Engineer: The target is a DUF3870 domain-containing protein from Bacillales. Its site spans strands, loops and nearby helical residues, and the binder is an 84-residue minibinder.

Target sequence: MTNVPLPRYTDDAYILATGFAQLPKGTPLTDSQKMFACSLVMDSRTDLVVDASFTFLMGLNEEFIRGLVIGAYLPAEWEKLQATIRKRALVPTQGTVLQALRSALDRYLEGKQQV

Starting binder sequence: SERMKGLIADALFDIGFVLFKVTSTPGADDVADLFFDIYNSPTPTVAQVKDLYEKAEKVVEVSGDKDLLALHRRQKAAFFKGVN

Predicted starting complex, target first:
Amino acid sequence: MTNVPLPRYTDDAYILATGFAQLPKGTPLTDSQKMFACSLVMDSRTDLVVDASFTFLMGLNEEFIRGLVIGAYLPAEWEKLQATIRKRALVPTQGTVLQALRSALDRYLEGKQQV
Amino acid sequence: SERMKGLIADALFDIGFVLFKVTSTPGADDVADLFFDIYNSPTPTVAQVKDLYEKAEKVVEVSGDKDLLALHRRQKAAFFKGVN
């Protein structure tokens, strides 16, 4: 099997930002992991979410949530995205997902503000 | 100051990453609780971040991950130097 690494996100306008959130205690998922993380790759020219990653235990959950987040313009569409996640991502960690996502977005916005 | 806020934000990201890597290690839950108290605070302080670095280091030592420990110690030293 030939593995050919392709460069991704080489444009200077792309910014990676990560946020953390605490998983709720007392569930089977949280017995082995207390922290949840979200990373966003943002196009800083347009505020477009180019890519996203989430530390879900199940890859299906990550794939589904990525599909809701990629293609959004943030922060402009934050309320719409939040409402969509609340409606369509019926997962035990929904609040944590939203907290981590907002944390990553806030990190991006802080990093975009240059002195 | 804006420089100090930047140093604190960078340190909290580094500590968060380290704690994520050792999440199943004994003692990690207590340090993660402290981390989030500070990470979610509107006014995290240098003293709080220094305390986090020391506590997270002990968890990484227990984890047995020698490469992560070396990284954590380098990041800790850089933060302690940068805030002086």
């Amino acid at each position: 099997m030939t593995n050919v690494p392709l460069p991704r996100y080489t444009d200077d306008a792309y910014i990676l930002a990560t946020g953390f959130a605490q998983l709720p205690k007392g569930t089977p998922l949280t017995d082995s992991q207390k922290m949840f993380a979200c990373s966003l790759v943002m196009d800083s020219r347009t505020d477009l979410v180019v890519d996203a990653s989430f530390t879900f235990l199940m890859g299906l959950n990550e794939e589904f949530i990525r599909g809701l987040v990629i293609g959004a313009y943030l922060p402009a569409e934050w309320e719409k995205l939040q409402a969509t996640i609340r409606k369509r991502a019926l997962v035990p960690t929904q609040g944590t997902v939203l907290q981590a996502l907002r944390s990553a977005l806030d990190r991006y916005l802080e990093g975009k503000q240059q002195v | 100051s804006e420089r100090m806020k930047g140093l604190i934000a960078d340190a909290l990201f580094d500590i968060g990453f380290v704690l994520f890597k050792v999440t199943s290690t004994p003692g990690a839950d207590d340090v993660a609780d402290l981390f989030f108290d500070i990470y979610n605070s509107p006014t995290p302080t240098v003293a709080q971040v220094k305390d986090l670095y020391e506590k997270a280091e002990k968890v990484v030592e227990v984890s047995g991950d020698k490469d992560l420990l070396a990284l954590h110690r380098r990041q800790k030293a850089a933060f302690f130097k940068g805030v002086n």

Analyst: All structures and binding outcomes here are computed, not measured. Each variant is compared with the baseline, the best design so far.

Engineer: What does F13Q+D33H do? In the binder's first helix, F13 rests against target T18 and F20. In its second, D33 hydrogen-bonds to target Q22 and forms salt bridges with target K25 and K34.

Analyst: Predicted affinity is about the same, so the baseline stays. Q13 hydrogen-bonds to the target's T18 backbone and touches its R107. H33 keeps the Q22 bond without the salt bridges, and binder A32 loses contact with target K34. Gains and losses may cancel.

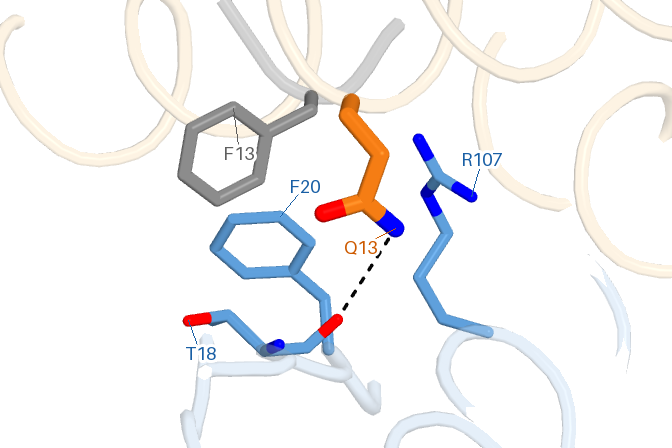
F13Q near target T18, F20 and R107, with the old side chain gray, the new one orange and target residues blue. Dashes in these pictures mark polar contacts in a single prediction; the discussion ignores those that don't recur across predictions.

Engineer: And A32D? This second-helix alanine sits against target K34.

Analyst: It ranks lower, with no reliable pose. Despite the nearby lysine, a carboxylate may be costly to shield from water here.

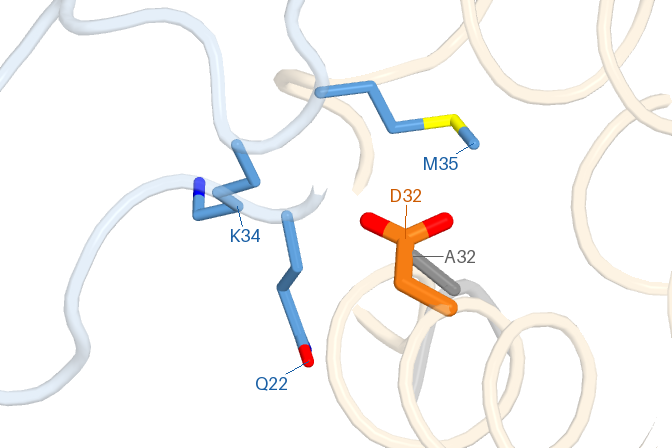
A32D beside target Q22, K34 and M35.

Engineer: What about F13A, removing the ring that meets target T18 and F20?

Analyst: The ranking is essentially unchanged, and the substitution is not kept. A13 only grazes target F20, and binder A32 again loses target K34. The ring appears dispensable.

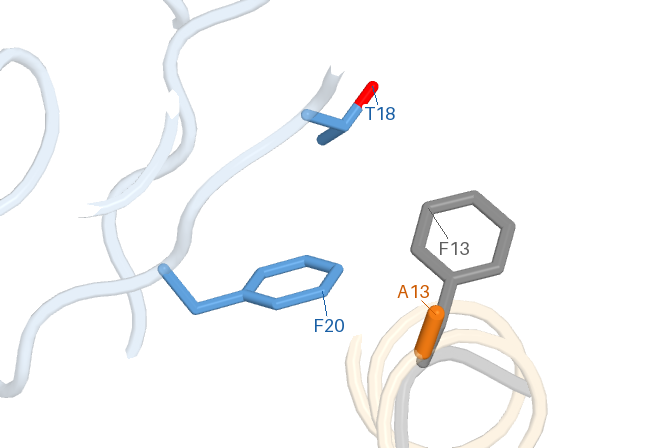
F13A with target T18 and F20.

Engineer: Binder F36, in the second helix, lies against target F20, A21, Q22 and M35. How does F36R fare?

Analyst: Predicted affinity is far lower. The binder cannot be placed with confidence, but a charged side chain probably suits this largely nonpolar patch poorly.

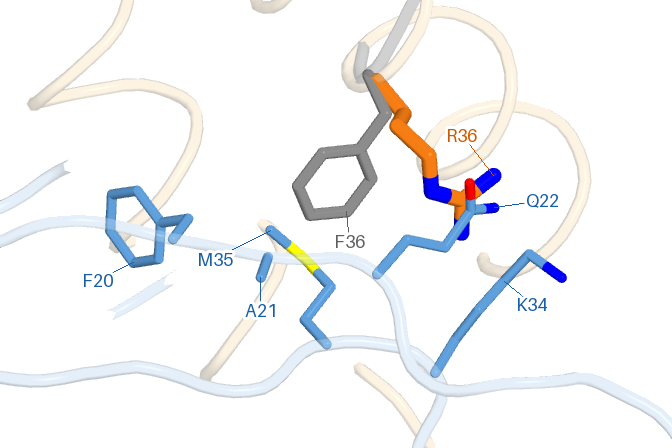
F36R overlaid on the baseline pose, near target F20, A21, Q22 and M35.

Engineer: What of A9E+F35R? First-helix A9 brushes target R107, while second-helix F35 contacts target F20 and M35.

Analyst: The pair ranks far lower, and its geometry is uncertain. Putting charge on a hydrophobic contact at position 35 is a plausible cause, though neither substitution is isolated.

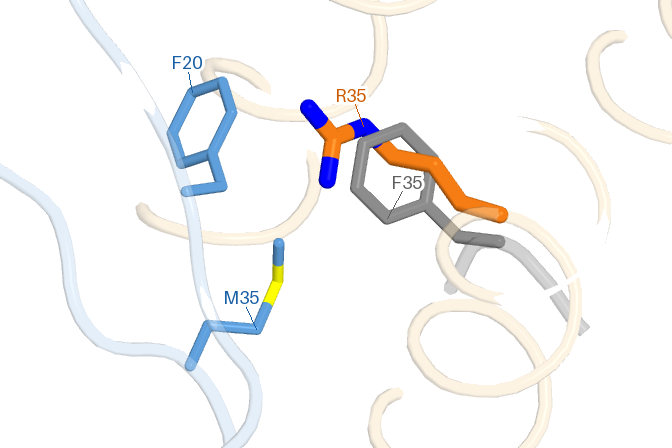
F35R overlaid on the baseline pose, with target F20 and M35.

Engineer: Binder G16, in the first helix, lightly touches target F20 and M35. What happens with G16Y?

Analyst: It is expected to reduce affinity sharply. No dependable pose emerges. Glycine may let the helix approach the target closely, leaving no room for a ring.

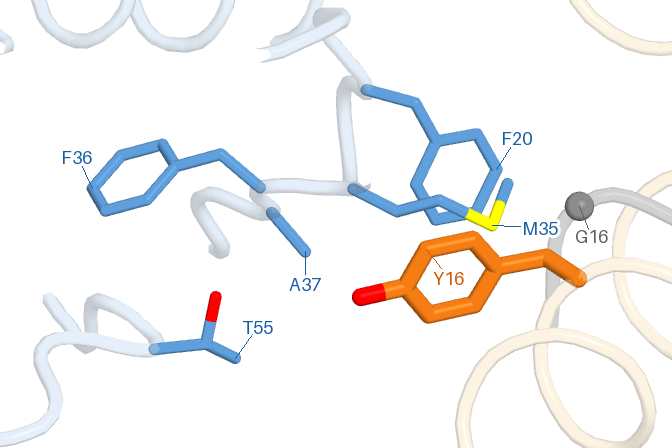
G16Y among target F20, M35, F36, A37 and T55.

Engineer: And D29N+D33L in the second helix? D29 leans on target K34, and D33 bonds with target Q22, K25 and K34.

Analyst: Predicted affinity is much lower, and the new contacts are unresolved. Both substitutions remove negative charge beside the target's lysines, and leucine also cannot hydrogen-bond through its side chain. That may be why this pair fares worse than the variant containing H33.

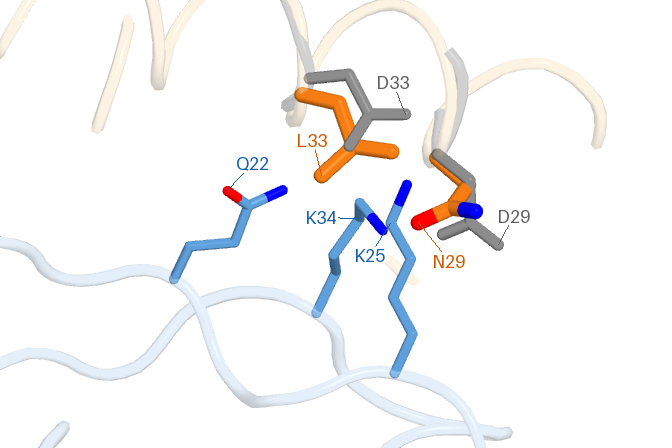
D29N+D33L overlaid on the baseline pose, near target Q22, K25 and K34.

Engineer: Does F36I change things? It replaces the ring against target F20, A21, Q22 and M35 with a branched hydrocarbon.

Analyst: It ranks lower, without a trustworthy pose. Hydrophobicity alone seems insufficient, perhaps because isoleucine lacks the ring's broad, flat face.

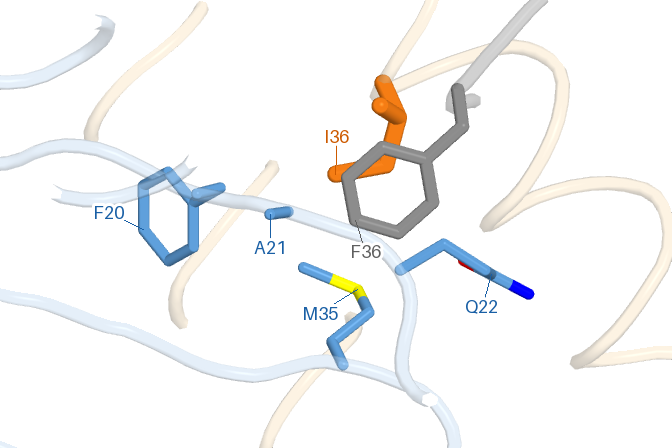
F36I facing target F20, A21, Q22 and M35.

Engineer: How about F17M+F20L in the first helix? Binder F17 grazes target F20, and binder F20 contacts target M35 and T55.

Analyst: Predicted affinity is higher, and this becomes the baseline. M17 now packs against target F20, while L20 keeps target M35 and gives up T55. Flexible methionine may fit against the target's ring more easily, but either substitution could supply the gain.

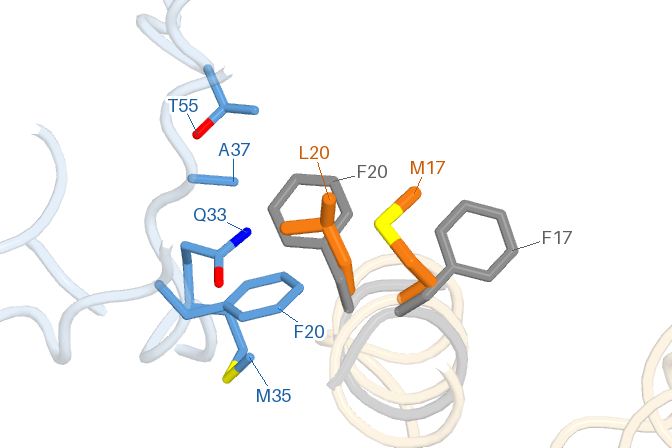
F17M+F20L with target F20, M35 and T55.

Engineer: On that baseline, what does F36L do where the binder's ring meets target F20, A21, Q22 and M35?

Analyst: It ranks far lower. The placement is unreliable, but leucine, like isoleucine, probably cannot cover the surface that phenylalanine does.

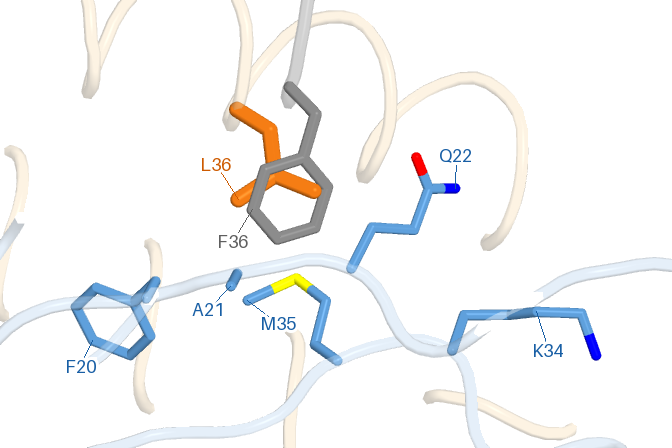
F36L beside target F20, A21, Q22 and M35.

Engineer: And D33A+Y39V? In this baseline, D33 hydrogen-bonds to target Q22. Second-helix Y39 rests on target F20 and hydrogen-bonds to its backbone and to target S103.

Analyst: Together they are expected to reduce affinity greatly. There is no clear pose, but neither new side chain can form those hydrogen bonds. That likely matters, although each position's share is unknown.

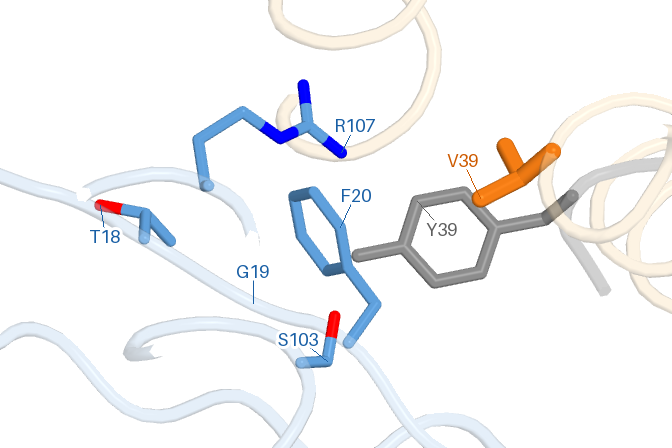
Y39V near target T18, G19, F20 and S103.

Engineer: What about F36W, enlarging the ring that touches target F20, A21, Q22 and M35?

Analyst: Predicted affinity is far lower, with no convincing bound arrangement. The indole may be too bulky for the space.

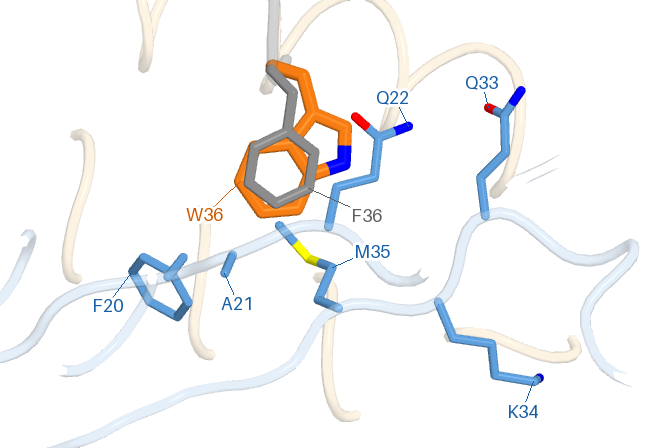
F36W with target F20, A21, Q22 and M35.

Engineer: How does F35Y+Y39M compare? F35 contacts target F20 and M35, while Y39 lies on target F20 and bonds to its backbone and to target S103.

Analyst: This variant ranks much lower, and its contacts are uncertain. It adds a hydroxyl at a nonpolar contact and removes a hydrogen-bonding ring, and either could be responsible.

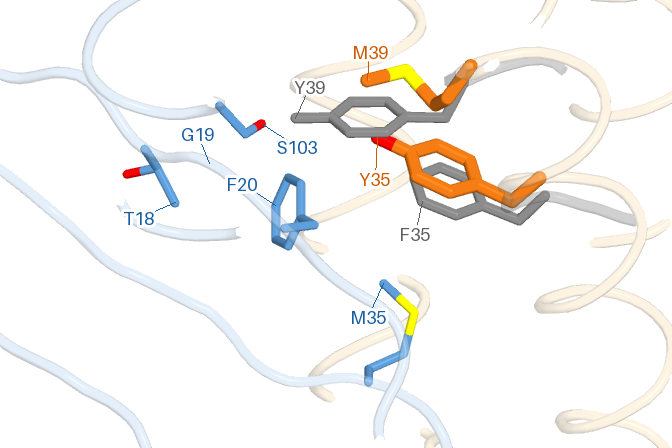
F35Y+Y39M near target F20, M35 and S103.

Engineer: And L20I+F35L? Both binder residues touch target M35, and F35 also meets target F20.

Analyst: Predicted affinity is far lower, and no pose is dependable. Both positions stay hydrophobic, so shape probably matters at one or both.

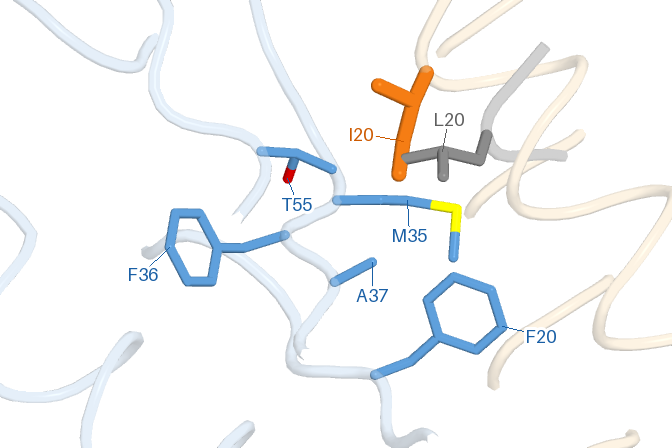
L20I among target F20, M35, A37 and T55.

Engineer: What does F13V+F36I give? F13 sits against target T18 and F20, and binder F36 against target F20, A21, Q22 and M35.

Analyst: It ranks lower. V13 just reaches target F20, and I36 retains only target F20 and A21. Binder D10 loses its salt bridge to target R107, and Y39 trades its hydrogen bonds for one to the target's T18 backbone. Binder L20 and T23 gain contacts with target F36 and K34, respectively. F36I is the likelier cause, since it also ranks lower alone.

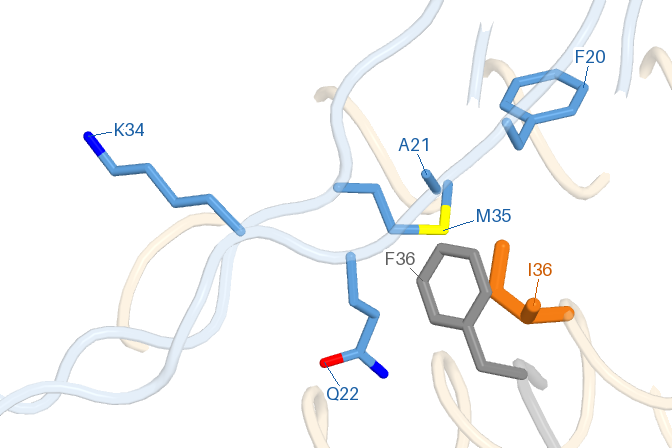
F36I beside target F20, A21, Q22 and M35.

Engineer: How about F13T+T23Q? F13 contacts target T18 and F20, and T23, in a binder loop, currently touches target Q33 and M35.

Analyst: The pair is expected to enhance affinity and is carried forward. Q23 keeps target Q33 and hydrogen-bonds to the backbone of target K34 and M35. T13 only skims the ring's former partners, while binder A9 settles against target R107. Glutamine's longer reach is a plausible explanation, though its effect is not isolated.

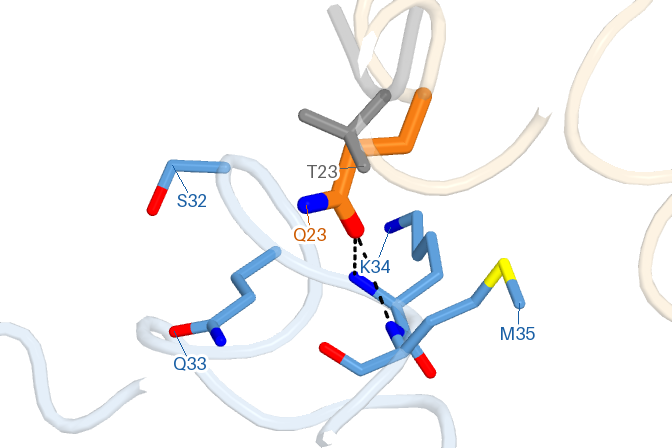
T23Q alongside target S32, Q33, K34 and M35.

Engineer: And F36Y, adding a hydroxyl to the ring against target F20, A21, Q22 and M35?

Analyst: Predicted affinity is lower. Y36 keeps those contacts and hydrogen-bonds to the target's A21 backbone, and binder L20 gains target F20. The contacts do not explain the drop, though burying the hydroxyl may cost more than its bond returns.

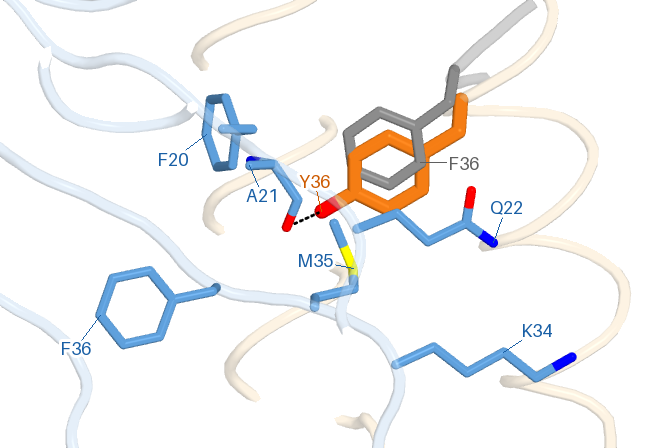
F36Y near target F20, A21, Q22 and M35.

Engineer: What does A32I do? In this baseline, the alanine touches target M35.

Analyst: It ranks higher and becomes the baseline. I32 contacts both target K34 and M35. A larger nonpolar side chain probably suits the methionine and the lysine's hydrocarbon stem, which also fits aspartate's lower ranking here.

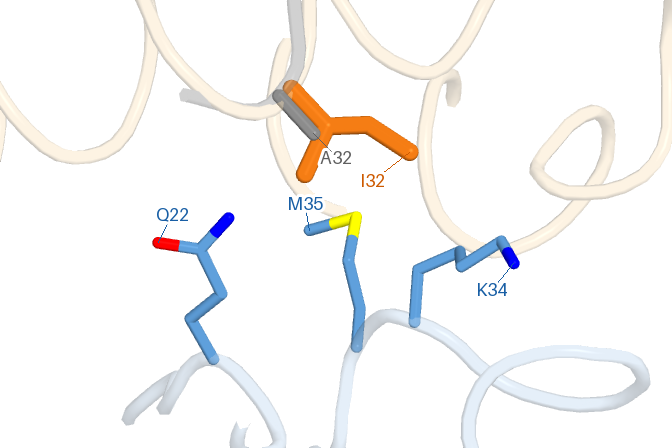
A32I with target Q22, K34 and M35.

Engineer: Which design ranks highest overall?

Analyst: The one carrying F13T+F17M+F20L+T23Q+A32I. Its predicted affinity is far higher than the starting design's, and its interface is modelled with confidence.

Final binder sequence: SERMKGLIADALTDIGMVLLKVQSTPGADDVIDLFFDIYNSPTPTVAQVKDLYEKAEKVVEVSGDKDLLALHRRQKAAFFKGVN

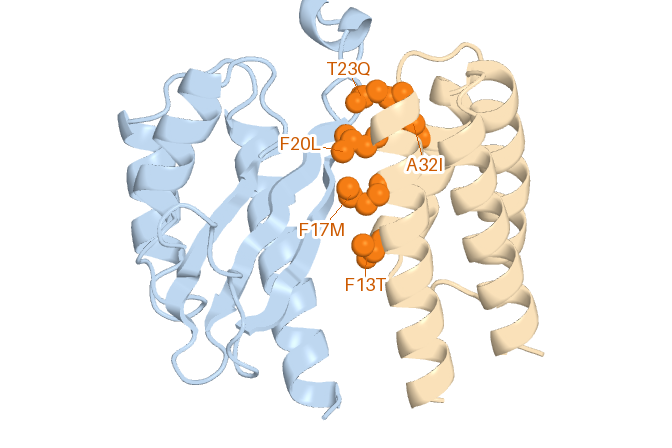
The final complex, with the target pale blue, the binder pale orange and side chains that differ from the start as orange spheres.

Engineer: What does this target want from a binder?

Analyst: The predictions favor closely fitted hydrophobic packing around target F20 and M35. Binder position 36 is the clearest case, where phenylalanine outranks aliphatic, charged, larger and hydroxyl-bearing replacements. Binder F35 and the hydrogen-bonding Y39 also appear important, though that evidence comes from paired substitutions. Binder M17, L19, L20 and I32 extend the nonpolar surface.

Around that core, the favored design has Q23 bonding to the target's backbone, D10 paired with target R107, D29 against target K34, and D33 engaging target Q22 and K25. Binder position 13 tolerates small or polar residues. The predictions argue against a bulky ring at binder position 16, aspartate at 32, replacing phenylalanine at 36, and removing the acids at 29 and 33 together.